Designing a Minibinder Against a Viral Ankyrin Repeat Protein

An arginine projects from a helix of the target, a viral ankyrin repeat domain protein, placing a positive charge beside a patch of methionine, leucine and isoleucine. A helical minibinder of 92 residues is modeled against this surface. All structures here are computed, so every effect on binding should be read as a prediction.

Target sequence: MSAVQAIDAKKPLTTWDCTLAAEKGDLDQLRRLIDQGCPHNESASCQAAWRGDLATLQYLQAQGCAWTESTSAFAVAGNHFEALKWLVSQGCPIGMTTLNEVMAQNNTEMTLWVRNRIRSALQ

Starting binder: SLEEIIEELRRFLRDIRNEFRAAENMAERREKLIEAKARMAEIVARNFAALQGASSPEELELVDRVFDAMEGVASFISMKERDVRDYLRRAQ

Predicted starting complex, target first:
């Protein structure tokens, strides 16, 4: 097979492609990208968390996408308490960055919940 | 130590109060708010490891006091953000 036949192959997919689909809330596009072998990382999960998009978060979990404390912090930044609770229930890390972010939101209920969660995890 | 973190947060709150009081106009106050948020994030990041070591009932009570001190800082910043916003709205 000659190099000429491979030269104009479609552009390589990057983590940016999955992240952008998640940022736009386009789960159908995200599924197509991942079916094509598009690499993905925590950035796609962070964007879904910022949108409060549980369907996309659940899909990414099923694809083995790992979460970091950034994922929890993005749910807080988007003011999505239910998404935050779900993420944490599924093992998403929560820590001081998330706490600092929620205190900036001036949201008393979410702040108390985050404080209690972090305090419990120390034990 | 957790007591040192509490003292650092309390001193930080006093410092930003004095800085806000000394600011000559609303643009400077807004700049001080941005700086205060960044300094707070640095304090939190620097002291993360000390919180992870807390395990005794006494240490966990100190963790709650760290959280209270953090909320005191956040409450002050939020109040001043509102004050600056309200002042600028009235000046227009």
């Amino acid at each position: 097979m000659s190099a000429v036949q491979a030269i104009d192959a479609k552009k390589p997919l990057t983590t940016w492609d999955c992240t952008l689909a998640a940022e736009k809330g386009d789960l159908d596009q995200l599924r197509r990208l991942i079916d094509q072998g598009c690499p993905h990382n925590e950035s796609a999960s962070c964007q879904a968390a910022w949108r409060g998009d549980l369907a996309t978060l659940q899909y990414l979990q099923a694809q083995g996408c790992a979460w970091t404390e950034s994922t929890s912090a993005f749910a807080v930044a988007g003011n999505h308490f239910e998404a935050l609770k779900w993420l944490v229930s599924q093992g998403c890390p929560i820590g001081m960055t998330t706490l600092n972010e929620v205190m900036a939101q001036n949201n008393t209920e979410m702040t108390l919940w985050v404080r209690n969660r972090i305090r419990s995890a120390l034990q | 130590s957790l007591e040192e973190i509490i003292e650092e947060l309390r001193r930080f709150l006093r410092d930003i109060r004095n800085e806000f009081r000394a600011a000559e106009n609303m643009a400077e106050r807004r700049e001080k708010l941005i700086e205060a948020k960044a300094r707070m994030a640095e304090i939190v990041a620097r002291n993360f490891a000390a919180l992870q070591g807390a395990s005794s009932p006494e240490e966990l009570e100190l963790v709650d006091r760290v959280f209270d001190a953090m909320e005191g800082v956040a409450s002050f910043i939020s109040m001043k953000e509102r004050d600056v916003r309200d002042y600028l709205r009235r000046a227009q």

Below, residues numbered 94 and above belong to the target, and lower numbers to the binder. The arginine is R115, which forms salt bridges with the binder's D68 and E71 on helix 3. Each variant is made from, and compared with, the best design so far, called the template.

1. L60S and V63K alter helix 3, where L60 rests on the target's L122 and Q123 and V63 on L122. The substitutions are predicted to reduce affinity greatly. No reliable pose emerges, perhaps because a small polar group and a charged one cover L122 poorly.

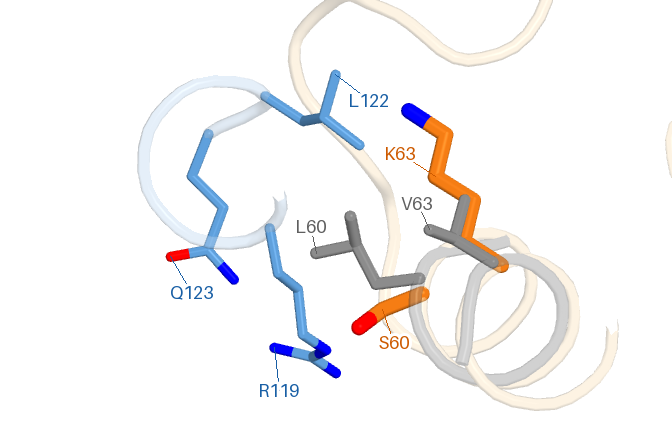
L60S and V63K overlaid on the template's pose near R119, L122 and Q123, with old side chains gray, new ones orange and target residues blue. These views use one predicted model apiece and draw its polar contacts as dashes; some don't hold up in repeat predictions, and the text doesn't count them.

2. F67Q and M70Y change two helix 3 residues that share the target's M96 and L99; F67 also meets R115 and I118, and M70 meets M103. There is reason to expect much weaker binding. The model cannot place this variant with confidence. Glutamine gives up a broad nonpolar face and tyrosine is stiffer than methionine, so either could spoil the fit.

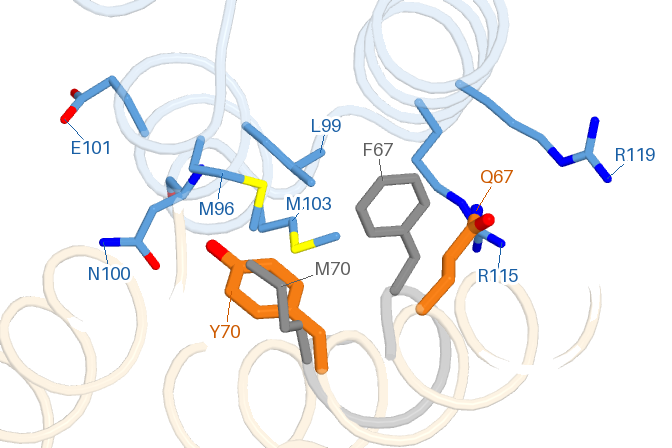
F67Q and M70Y overlaid on the template's pose near M96, L99, M103 and R115.

3. V44I enlarges a helix 2 residue touching M96 and N100, while L60H replaces the leucine against L122 and Q123. The variant is predicted to bind far better and becomes the template. The binder shifts: I44 adds contact with L99, and H60 lies against R119 and hydrogen bonds to it. F48 reaches L99 and I118, and the backbone of loop residue G53 bonds to that of R119, although L51 leaves M96 and V63 leaves L122. Fuller nonpolar packing and new hydrogen bonds plausibly explain the gain, which cannot be assigned to either change alone.

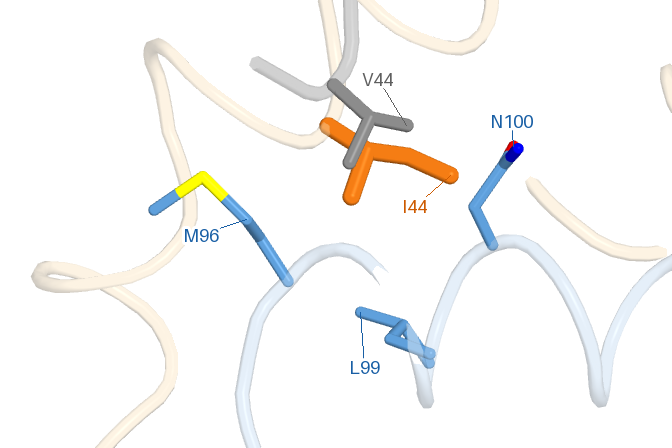
V44I beside the target's M96, L99 and N100.

4. F48Y adds a hydroxyl to the helix 2 ring covering G95, M96, L99 and I118. Q52L replaces a loop glutamine that touches A121 and Q123 and makes a hydrogen bond with Q123 involving the backbone. The pair is predicted to reduce affinity sharply. Y48 loses I118, L52 only grazes I118 and L122, and the backbone bonds from G53 and A54 to the target disappear. Release of this loop probably outweighs the contacts H60 and V63 gain with L122.

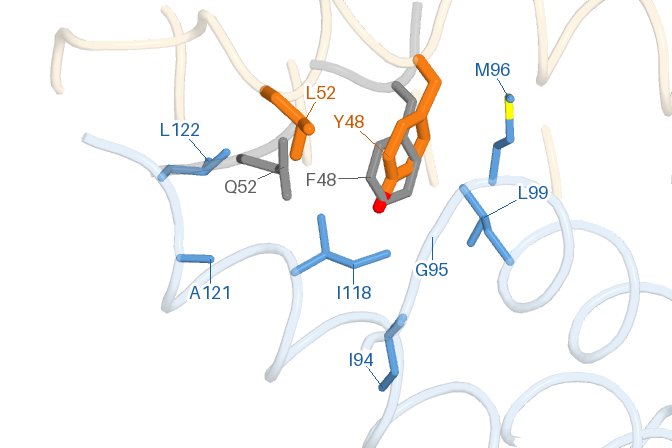
F48Y and Q52L near the target's G95, M96, L99, I118 and L122.

5. Q52L, at the glutamine beside A121 and Q123, is combined with F67L, at the ring against L99, R115 and I118. Binding is expected to be much weaker. The arrangement of the complex becomes uncertain. Leucine is nonpolar but may be too small to span the surface that F67 covers.

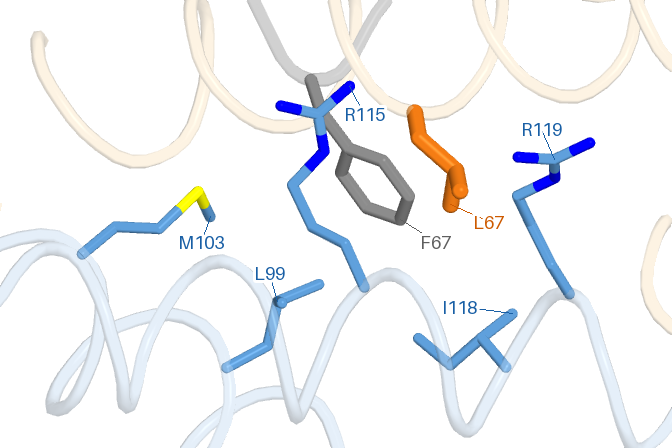
F67L near the target's L99, M103, R115 and I118.

6. F48Y again changes the ring over G95, M96, L99 and I118, and Q52N shortens the glutamine at A121 and Q123. This variant binds far worse in the prediction, with no dependable pose. Asparagine keeps the amide but may lack the reach, though the tyrosine could also be responsible.

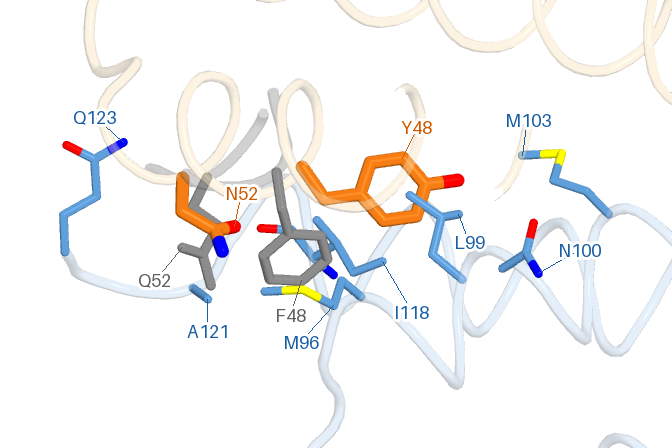
F48Y and Q52N overlaid on the template's pose near M96, L99, I118, A121 and Q123.

7. I44L and L51I exchange isomers on helix 2, where I44 contacts M96, L99 and N100, and L51 brushes L99, I118 and R119. The substitutions cause a large predicted loss of affinity. L44 retains only N100, I51 settles on M96, and the G53 and A54 backbone bonds are lost. Since size is unchanged, the position of the side chain's branch appears to matter.

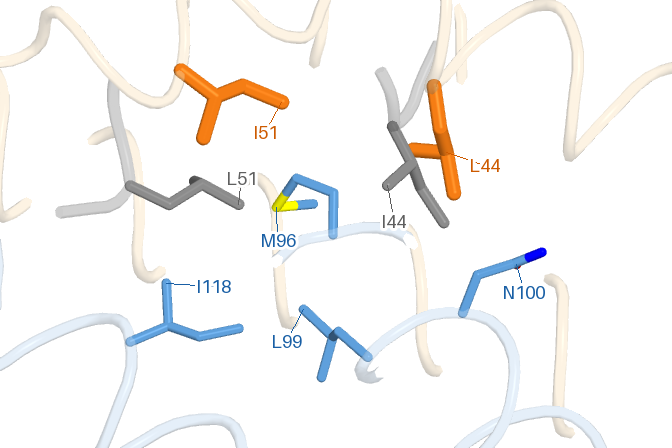
I44L and L51I near the target's M96, L99, N100 and I118.

8. F48Y, on the nonpolar patch around M96 and L99, is paired with D68W, at an aspartate that forms a salt bridge with R115. There is reason to expect far weaker binding. No convincing complex is obtained. Tryptophan removes a charge complementary to the arginine and adds bulk, a likely cost that is not separated from that of F48Y.

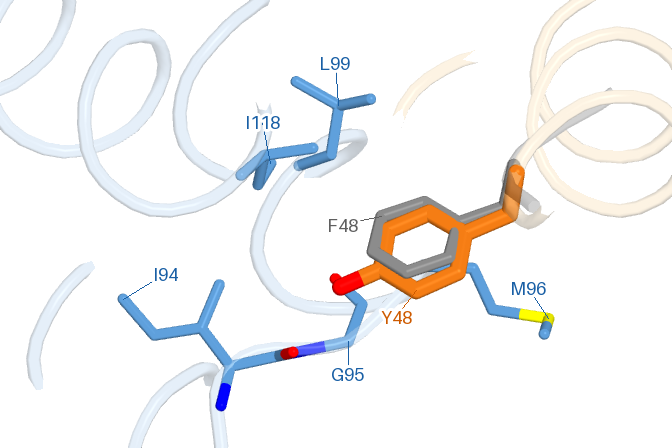
F48Y overlaid on the template's pose near G95, M96, L99 and I118.

9. A45M lengthens a helix 2 residue touching M96, and G53T adds a side chain to the glycine whose backbone bonds to R119 and A121. The variant is modeled to bind much worse. Its placement is unresolved. Threonine may restrict a loop conformation open to glycine, or methionine may crowd M96.

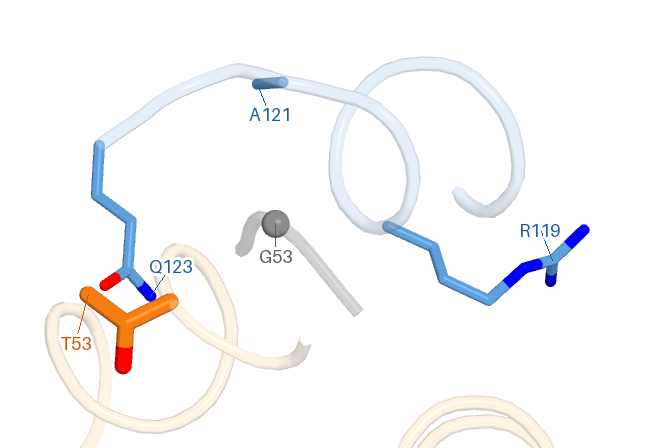
G53T overlaid on the template's pose near R119, A121 and Q123.

10. F48M replaces the ring on G95, M96, L99 and I118, and M70H replaces a methionine now resting on M103. These changes greatly reduce predicted affinity, leaving no trustworthy pose. A flexible chain may not reproduce the ring's flat surface, and polar histidine may suit M103 poorly.

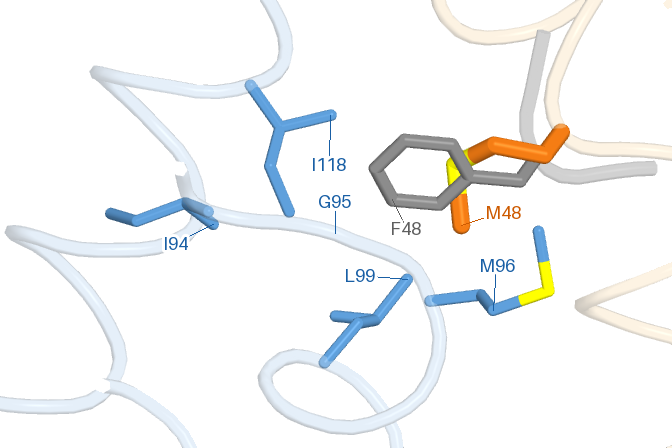
F48M overlaid on the template's pose near G95, M96, L99 and I118.

11. D64S removes the helix 3 carboxylate bridging R115 and R119, while F67L shrinks the residue against L99, R115 and I118. Much weaker binding is expected, and the model settles on no clear pose. Presumably the variant gives up both charge pairing and packing around R115.

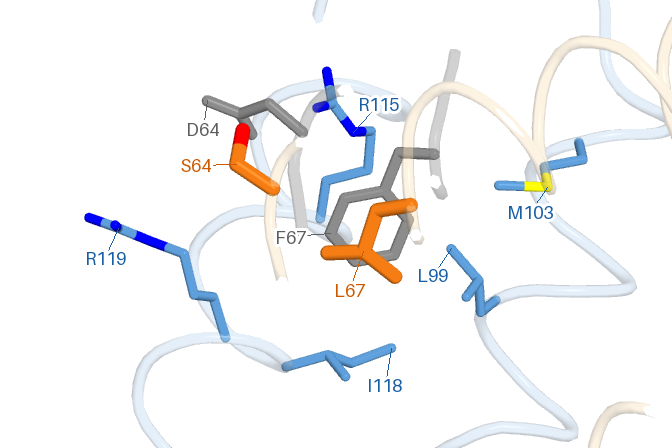
D64S and F67L near the target's L99, R115, I118 and R119.

12. A74G and S75K lie farther along helix 3, where A74 touches M103 and S75 has no persistent target contact. The variant is predicted to bind better and becomes the template. G74 and K75 touch the target only lightly, but F67 gains M103, Q52 gains I118, and S78 hydrogen bonds to the backbone of A104. The benefit thus seems indirect: losing a methyl group may let the helix sit closer, although the lysine could contribute.

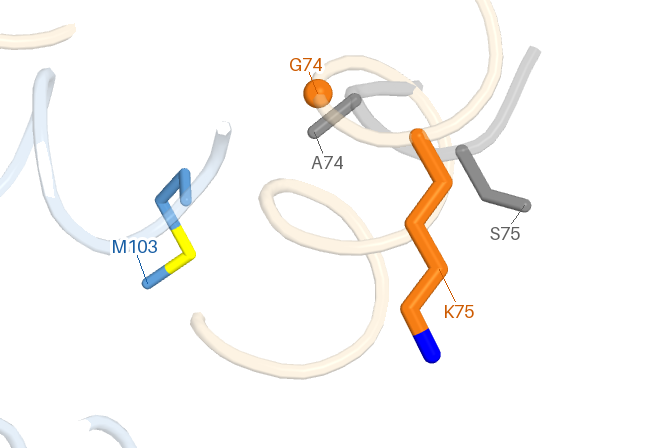
A74G and S75K beside the target's M103.

13. S56T changes a loop residue with no lasting target contact, and F67L changes the ring now spanning L99, M103, R115 and I118. The substitutions are predicted to lower affinity severely, and the pose is again indeterminate. All three variants containing F67L fare this way, which implicates the lost ring without isolating it.

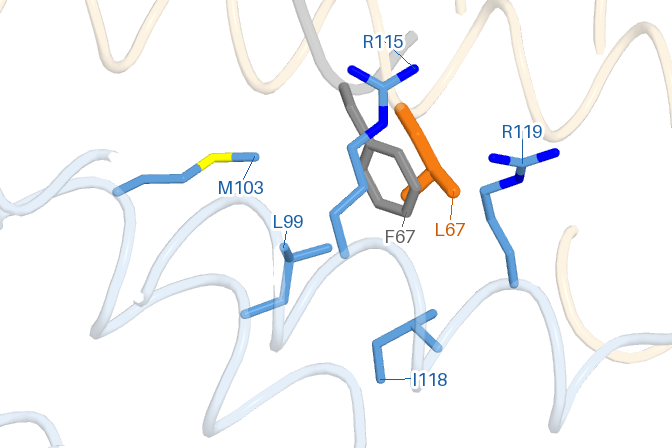
F67L near the target's L99, M103, R115 and I118.

14. I34A trims a helix 2 residue with no steady target contact, and S78G removes the hydroxyl that bonds to the A104 backbone. There is reason to expect a large weakening of binding. G78 scarcely reaches A104, and the binder shifts, drawing I44 and F48 off L99. The serine may anchor this end of the interface, while I34 may support the binder's own fold.

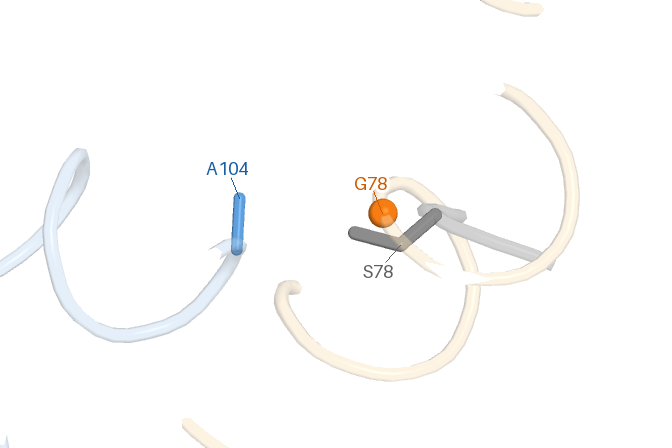
S78G beside the target's A104.

15. F48Y and Q52L return on the current template, where F48 covers G95, M96, L99 and I118, and Q52 rests on I118. The variant is predicted to bind about as well, and the template is retained. Y48 keeps G95, M96 and L99, while L52 grazes I118 and L122. I44 loses M96 and L99, but A45 gains M96 and H60 gains L122. The contrast with variant 4 may arise because Q52 no longer has a hydrogen bond with Q123 to lose.

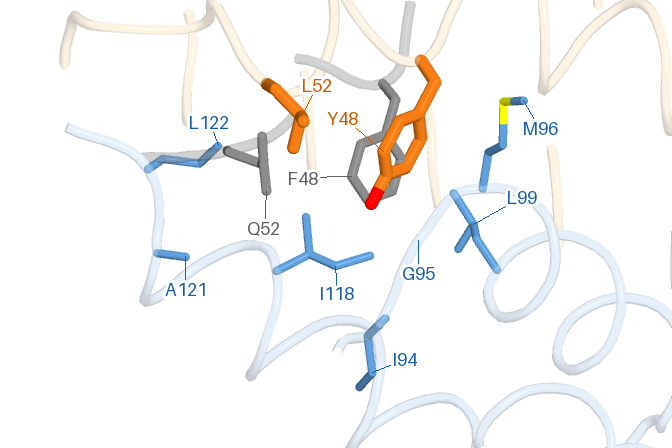
F48Y and Q52L near the target's G95, M96, L99, I118 and L122.

16. D64N neutralizes the aspartate paired with R115 and R119, and G74A restores a methyl where glycine skims M103 and A104. The changes are predicted to reduce affinity greatly, and no well-defined complex results. Because earlier templates accommodate A74, the lost charge is the likelier cause.

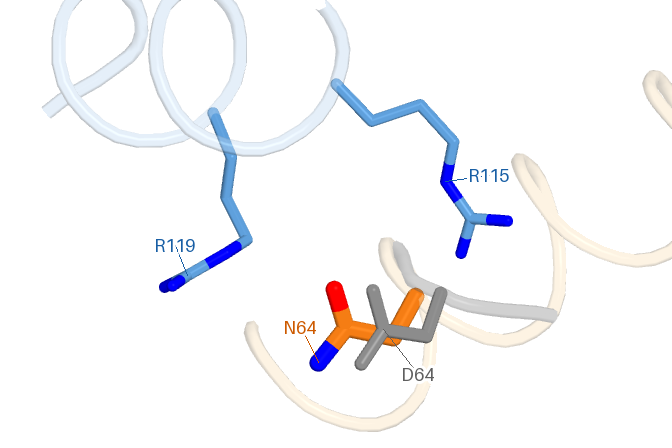
D64N beside the target's R115 and R119.

The best design is variant 12, which carries V44I, L60H, A74G and S75K. It has a confidently modeled interface and is predicted to bind far better than the starting binder.

Final binder: SLEEIIEELRRFLRDIRNEFRAAENMAERREKLIEAKARMAEIIARNFAALQGASSPEEHELVDRVFDAMEGVGKFISMKERDVRDYLRRAQ

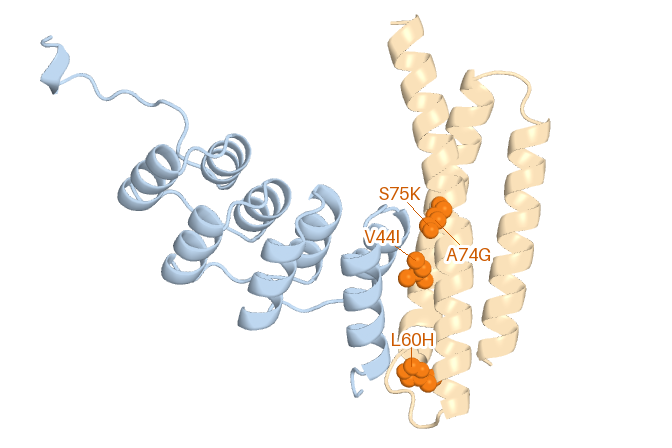
The final complex, with the target pale blue, the binder pale orange and side chains that differ from the start as orange spheres.

The predictions favor a binder that covers the target's M96, L99, M103 and I118 with well-fitted nonpolar groups: isoleucine at 44, phenylalanine at 48 and 67, and methionine at 70. They favor acidic residues at 64, 68 and 71 around R115, with D64 and H60 also engaging R119. At the edges, they favor glycine at 53, where the loop pairs with the backbone of R119 and A121, glycine at 74 together with lysine at 75, and serine at 78 to bond with A104.

Because the changes come in pairs, these preferences for individual positions remain inferences. The models argue against shrinking F67, removing the charges facing the arginines, or disturbing the loop's backbone bonds. Even conservative changes need care, since the same pair can be predicted as costly on one template and neutral on another.